The target is a bacterial DUF6362 domain-containing protein, and the sequence used here may represent just one domain of it.

Target sequence: MGEWTTTRVEDRLESAADVFHTLPGVMPQGFFNAWPEYFHSFADKVGQEPQMRRPRPGPRQITEAEEALLWLRWLERDDARIVWLRAERTAWKPICWEMGLSRTAATKRWQFGLAVITWRLHGRVPPARRSQQFVIENANRLSRKIVL

Its binding site combines hydrophobic helix surfaces, a group of arginines and a loop with exposed backbone. Facing it is a 75-residue minibinder that makes contact through its first two helices and the adjoining loops.

Starting binder sequence: SQFIISLKYAKALIESFFLPEEYEKKPEKEFLNGVENLLKEGYDKKKVLKTAFEIAKELKFSEKVFEFLKEKENQ

Predicted starting complex, target first:
């Protein structure tokens, strides 16, 4: 059983986004252009071609993608939006514009979202009375600090 | 089978990204675009629309969505 880390969570979400962009009825920019102000800029420049050249996903990849989508339900909606857009490889500039956030604030919310998922995958609830930074810093230490 | 997964993907993203009061702005339109794409790709109209109706009920989409789906069903 592999240890979940924020990097592994990020990789799985990216793989999930790749899978879902190959499914029937999905446009190159994704099934949803989740952000009205951003979607035409992104679709025009970045996301049009990659999904058309990828191998079809196998059943395991599809199952893993469906599971990864369920992880988003653990997150506050704005955090889920940021995490998913990053999994789709959306540049930070459109994300910051859509969310009304600085690059620093958006990055921290992204890191926090990945951390929350990582805590949950270790069977833990992120402590509500600790800072976001505490949750982020300890997400990759959960297996090494089981005794606490 | 895979169109069911596509529609489940749409449902999950809408639930994760949007509050119910936001659904009429963009999510409903994007959902219906996906349904139309599936029909254009030749998937079984009856099965696609049945699944779409079920998701629309679960998400409590506006009457505009149900009117659109009924119109497609009758064509």

All structures and binding outcomes here are computed, not measured. Each candidate makes one substitution in the parent, meaning the best design so far.

The first candidate has leucine in place of Phe17, in the binder's first helix, and predicted binding improves. Both side chains rest against the target's Ala80, Arg81 and Trp84, and the backbone hydrogen bond to Arg81 persists. Elsewhere, binder Tyr9 gains contact with target Val19, and binder Lys26 forms a hydrogen bond to the backbone of target Asn33. The smaller hydrophobic side chain may let the binder settle more closely. This candidate becomes the parent.

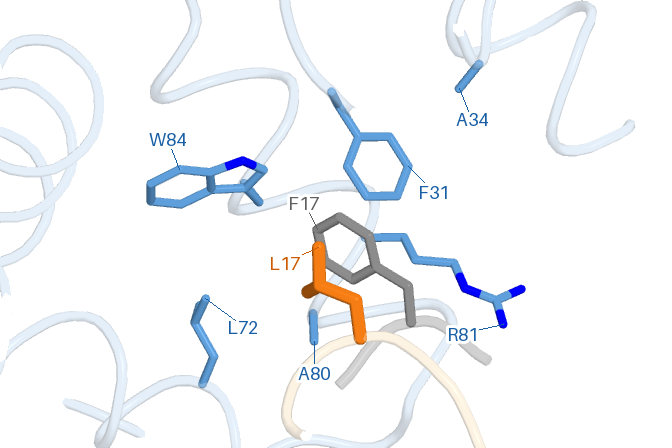
Leucine (orange) in place of Phe17 (gray), with target Phe31, Ala34, Leu72, Ala80, Arg81 and Trp84 in blue. Dashes in these pictures mark polar contacts in a single prediction; the text counts only contacts that most of the models share.

Grafting glutamate in place of Leu19 onto the parent greatly loosens its modelled grip. Leu19, in the loop after the first helix, lies against target Arg77. Glutamate could in principle pair with that arginine, but it hardly makes contact. The binder shifts, losing a salt bridge from its Lys8 to target Glu66 and the hydrogen bond from its Lys26. A nearby opposite charge does not guarantee a salt bridge.

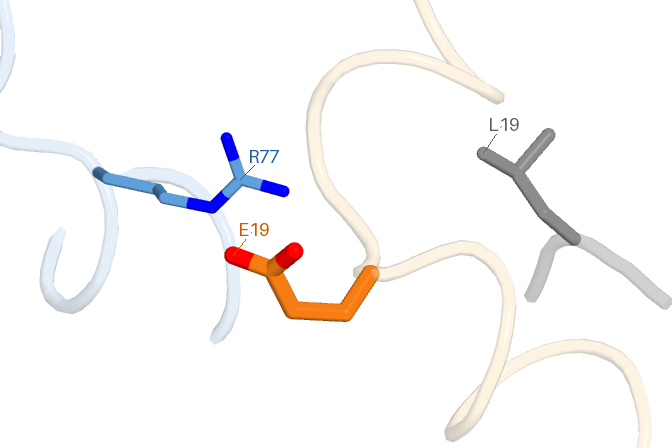
Glutamate in place of Leu19 near target Arg77, with the parent overlaid on the new pose.

The variant with glutamine in place of Glu22 is predicted to be far less able to bind. In the parent, this second-helix glutamate forms a salt bridge with target Arg81; the variant has no reliable placement on the target. Since glutamine is similar in size but neutral, the charge is probably what matters.

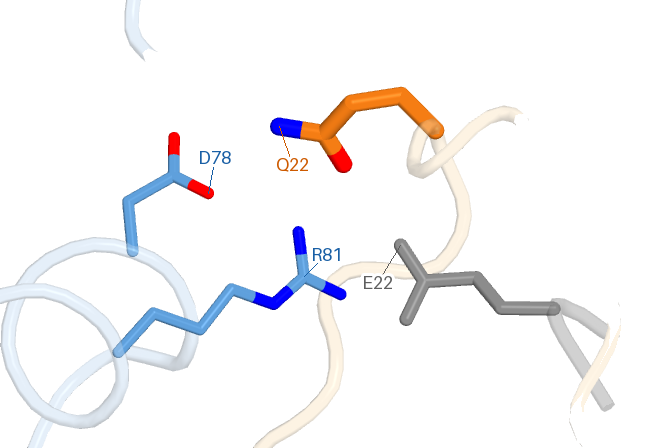
Glutamine in place of Glu22, overlaid on the parent's pose, with target Asp78 and Arg81.

Here's what asparagine in place of Leu17 does to this binder: it sharply lowers predicted affinity. No dependable bound arrangement emerges. Asparagine is about as large as leucine, but its polar amide likely suits the surface around target Ala80 and Trp84 much less than either leucine or phenylalanine does.

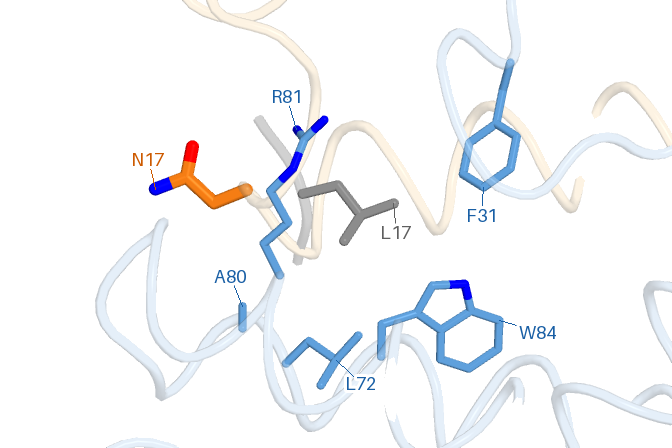
Asparagine in place of Leu17, with target Phe31, Leu72, Ala80, Arg81 and Trp84.

Isoleucine in place of Tyr9, compared with the parent, is predicted to reduce affinity greatly. From the first helix, tyrosine touches target Val19, Phe20, Leu23, Ala65, Glu66 and Leu69 and hydrogen-bonds to the backbone of Ile62. Isoleucine keeps only Phe20 and Leu69. The binder moves, and other contacts break, including the backbone bond from its Leu17 to target Arg81. A short, branched side chain seems unable to fill this pocket.

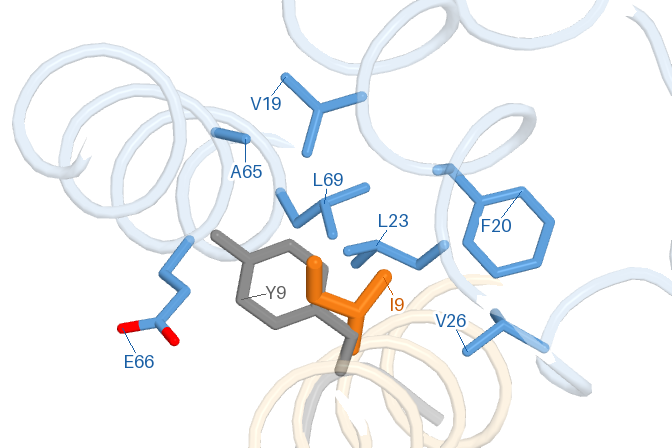
Isoleucine in place of Tyr9, with target residues including Val19, Phe20, Leu23 and Leu69.

Valine is tried in place of Leu38; binding drops steeply, per the model. Leucine extends from the second helix to the target's loop at Pro24 and Gly25. With valine, the binder's position becomes uncertain. Valine is shorter and less favorable in a helix, and either property could contribute.

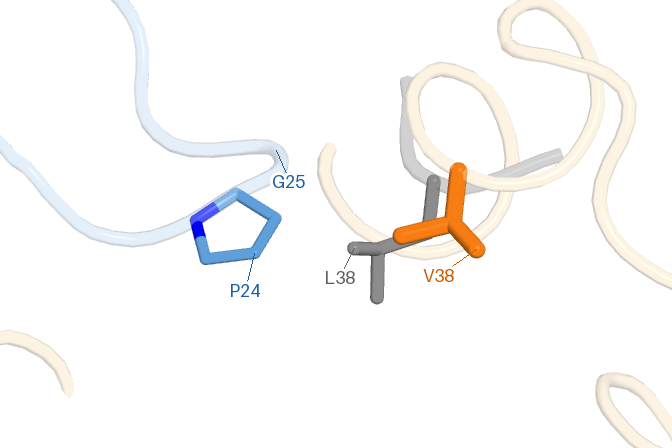
Valine in place of Leu38, overlaid on the parent's pose, with target Pro24 and Gly25.

With valine in place of Glu30, computed binding worsens greatly. Although charged, this second-helix glutamate sits against target Phe32, as the methylene groups of a long polar side chain can. The valine variant finds no convincing fit, which suggests that added hydrophobicity cannot make up for lost reach or helix preference.

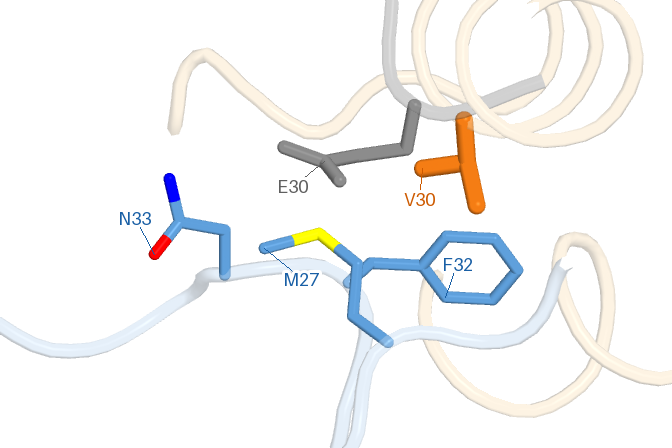
Valine in place of Glu30, overlaid on the parent's pose, with target Met27, Phe32 and Asn33.

Giving the parent alanine in place of Ser6 severely loosens its predicted grip. Serine, in the first helix, hydrogen-bonds to the backbone of target Pro24. Alanine lacks the hydroxyl, and the complex is no longer well defined. Because alanine generally suits helices, the missing hydrogen bond is the likelier cause.

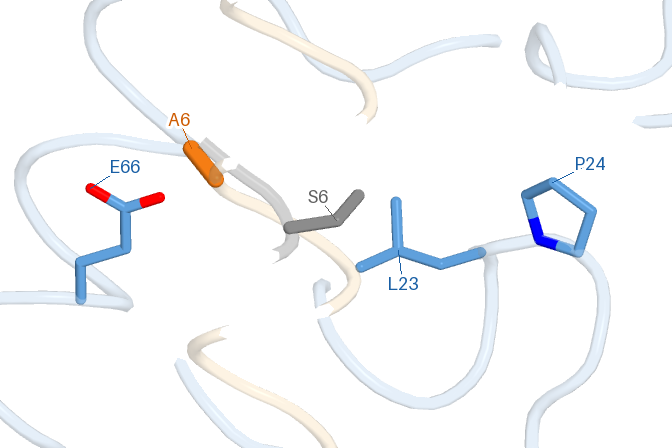
Alanine in place of Ser6, with target Leu23, Pro24 and Glu66.

Tryptophan in place of Tyr43 is expected to leave the binder much less able to bind. Tyrosine, in the loop after the second helix, leans on target Pro24, whereas tryptophan makes no consistent contact. The binder also shifts, and its Lys26 loses the bond to target Asn33. The larger ring system may be hard to accommodate here.

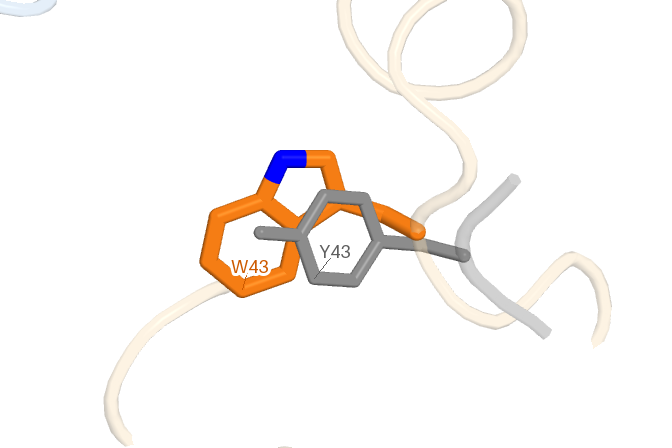
Tryptophan in place of Tyr43, with no target residue close enough to be drawn.

Here's what aspartate in place of Glu30 does: it lowers modelled affinity by a wide margin. The parent's contact with target Phe32 gives way to a complex with no settled geometry. Aspartate keeps the charge, so charge alone appears insufficient. Like valine, it is shorter than glutamate and a poorer helix former.

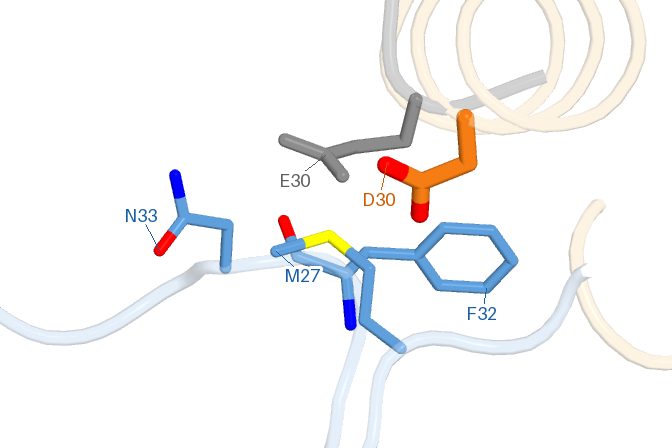
Aspartate in place of Glu30, overlaid on the parent's pose, with target Met27, Phe32 and Asn33.

Relative to the parent, phenylalanine in place of Glu41 is predicted to reduce affinity sharply. This second-helix glutamate hydrogen-bonds to the backbone of target Gly25. A phenyl ring cannot replace that bond and finds no lasting contact of its own. The binder repositions, breaking the salt bridges from its Glu15 and Glu22 to target Arg73 and Arg81, so the effects extend well beyond the substituted residue.

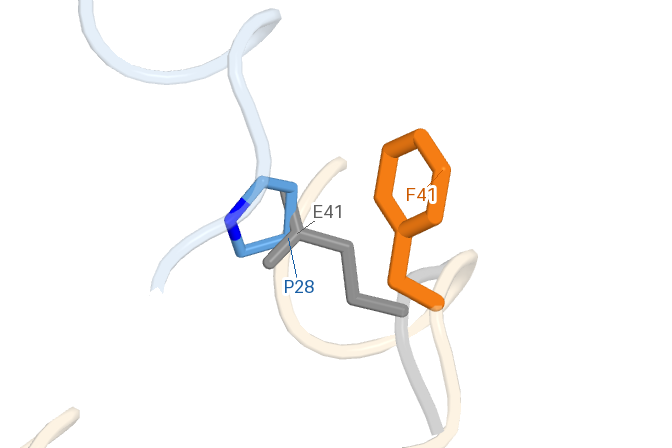
Phenylalanine in place of Glu41 near target Pro28, with the parent overlaid on the new pose.

Isoleucine is tried in place of Gly34; binding rises, per the model. Glycine, in the second helix, only grazes target Gly25, while isoleucine nestles against both Gly25 and Phe31. It probably fills an empty space and may also steady the helix, although binder Tyr9 loses contact with target Val19. The new parent carries Leu17 and Ile34.

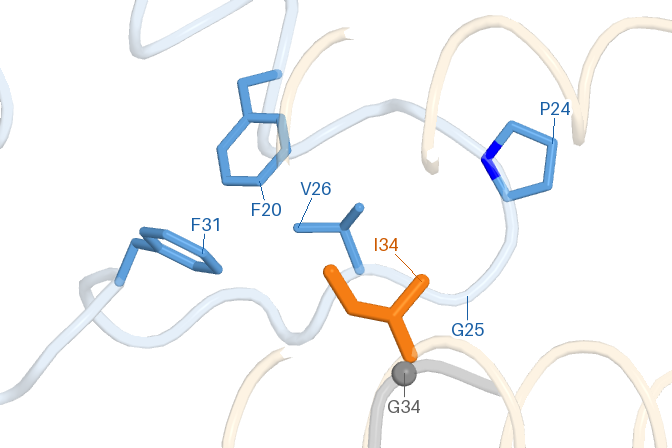
Isoleucine in place of Gly34, with target Phe20, Pro24, Gly25, Val26 and Phe31.

Predicted binding with tryptophan in place of Ile34 worsens greatly. Tryptophan retains target Gly25 and Phe31 and adds Phe20 and Val26. However, binder Leu13 loses target Leu69, and binder Lys26 loses its bond to target Asn33. The space seems to suit a medium side chain, with a bulky one gaining local contacts at the expense of others.

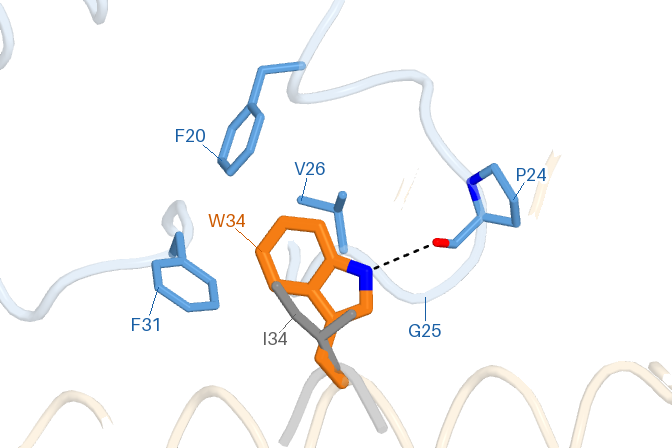
Tryptophan in place of Ile34, with target Phe20, Pro24, Gly25, Val26 and Phe31.

Grafting arginine in place of Tyr43 onto the parent leaves its computed grip about the same. The contact with target Pro24 disappears, and arginine gains no regular partner. That contact therefore looks dispensable, and its loss alone is unlikely to explain the earlier tryptophan result at this position. The parent keeps Tyr43.

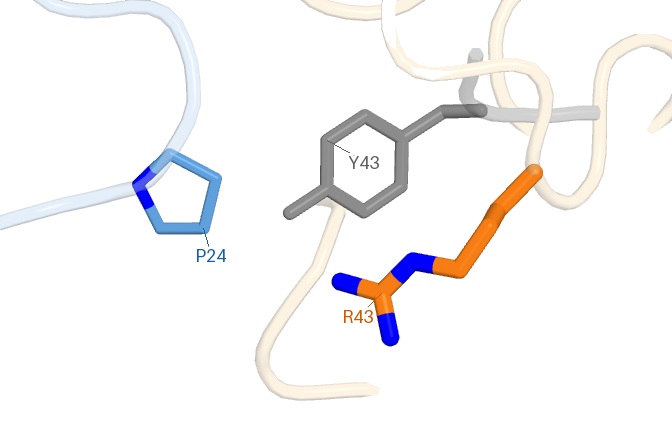
Arginine in place of Tyr43, with target Pro24.

Phenylalanine in place of Tyr9, compared with the parent, is predicted to enhance affinity. Removing the hydroxyl gives up hydrogen bonds to the backbone of target Ile62 and Glu66. The ring still meets target Phe20, Leu23, Ala65, Glu66 and Leu69, and it regains Val19. Taken with the isoleucine result, this suggests that the pocket favors an aromatic ring, and that the hydroxyl's bonds do not repay the cost of burying it. Phe9 joins Leu17 and Ile34 in the parent.

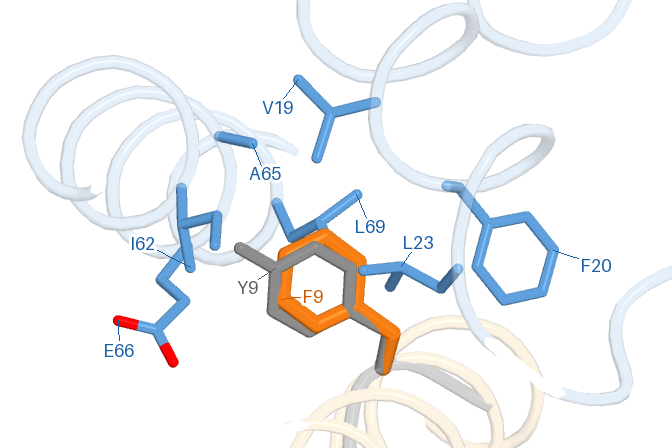
Phenylalanine in place of Tyr9, with target Val19, Phe20, Leu23, Ile62, Ala65, Glu66 and Leu69.

Isoleucine is tried in place of Ala12; modelled binding falls steeply. Alanine sits in the first helix directly against target Leu69, and with isoleucine the binder cannot be placed with any certainty. There may be room for little more than a methyl group here.

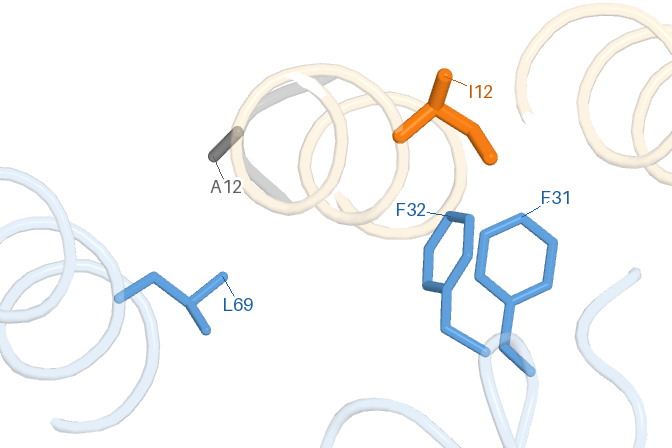
Isoleucine in place of Ala12, overlaid on the parent's pose, with target Phe31, Phe32 and Leu69.

With leucine in place of Gln2, predicted binding becomes far worse. At the start of the first helix, glutamine touches target Pro24 and Arg56 and hydrogen-bonds to the arginine. The leucine variant has no clear binding mode, possibly because its nonpolar side chain cannot supply that bond.

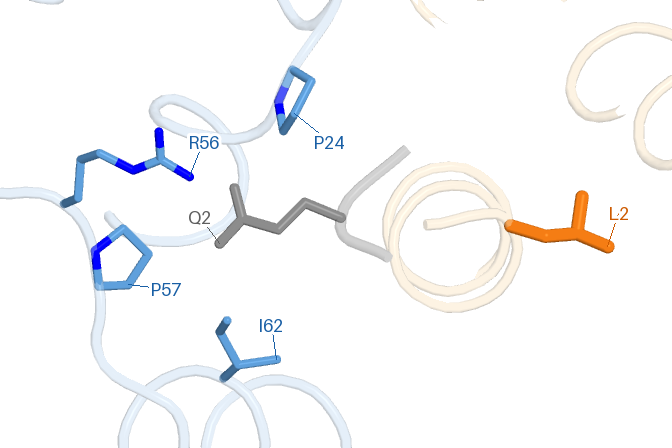
Leucine in place of Gln2, overlaid on the parent's pose, with target Pro24, Arg56, Pro57 and Ile62.

Putting phenylalanine in place of Leu13 greatly loosens the parent's modelled grip. This first-helix leucine fits among target Phe20, Leu69 and Trp84, whereas phenylalanine lies against Arg73 in a shifted complex. Binder Glu15 loses its salt bridge, and binder Leu17 and Phe18 part from target Trp84 and Phe32, respectively. The rigid ring is probably too large for leucine's space.

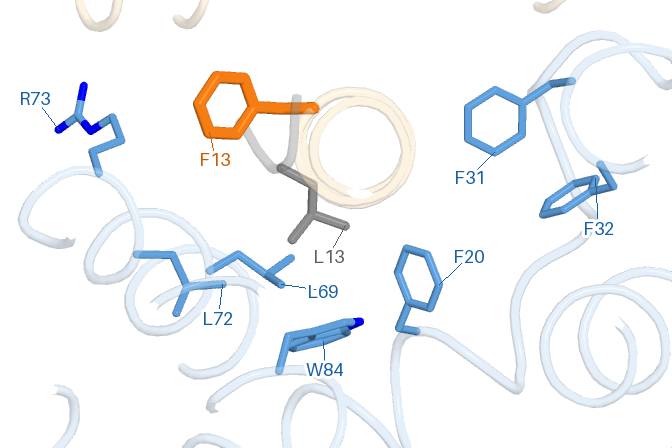
Phenylalanine in place of Leu13, with target residues including Phe20, Leu69, Arg73 and Trp84.

The variant with tyrosine in place of Ile14 is expected to be far less able to bind. Ile14, in the first helix, has no persistent target contact in the parent, yet the variant yields no trustworthy complex. The contacts do not explain this result.

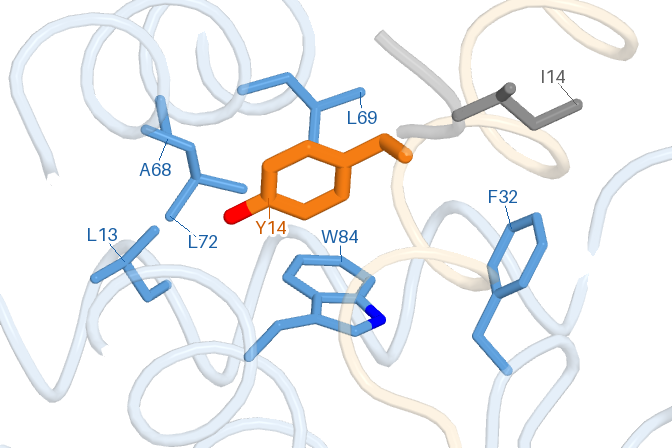
Tyrosine in place of Ile14, overlaid on the parent's pose, with the target's Leu13, Phe32, Ala68, Leu69, Leu72 and Trp84.

The best design overall has phenylalanine in place of Tyr9, leucine in place of Phe17 and isoleucine in place of Gly34. Its interface is modelled with confidence, and its predicted binding is far better than the starting binder's.

Final binder sequence: SQFIISLKFAKALIESLFLPEEYEKKPEKEFLNIVENLLKEGYDKKKVLKTAFEIAKELKFSEKVFEFLKEKENQ

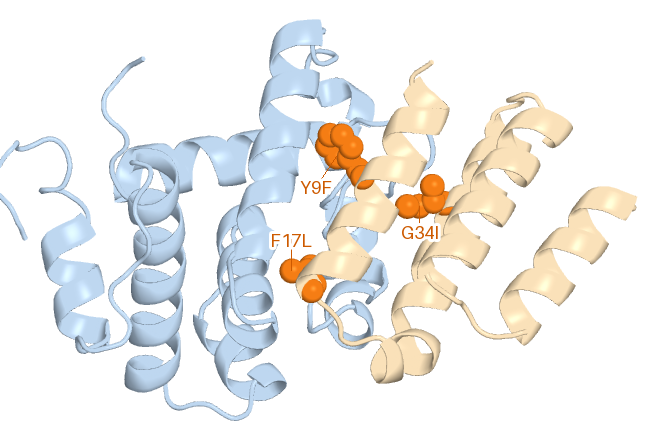
The final complex, with the target pale blue, the binder pale orange and the substituted side chains Phe9, Leu17 and Ile34 as orange spheres.

For this target, the predictions favor a hydrophobic center with carefully matched sizes. On the binder's first helix, that means phenylalanine at position 9 for the pocket around target Phe20, a small alanine at 12 against target Leu69, and leucines at 13 and 17 beside target Trp84. On the second helix, isoleucine at 34 meets target Phe31, and leucine at 38 reaches target Pro24 and Gly25. In the connecting loop, leucine at 19 is preferred to glutamate against target Arg77.

Around that center, the predictions favor keeping specific polar residues. Binder Glu22 pairs with target Arg81, and binder Glu15, which no candidate varies, pairs with target Arg73. Binder Gln2 hydrogen-bonds to target Arg56, binder Ser6 and Glu41 bond to the target loop's backbone, and binder Glu30 reaches target Phe32.

The changes to avoid, by these predictions, are removing those charges or hydrogen-bonding groups, shortening binder positions 30 and 38, losing the ring at 9 and making 17 polar. Extra bulk also fares poorly at 12, 13 and 14, as does tryptophan at 34 or 43, although position 43 tolerates arginine.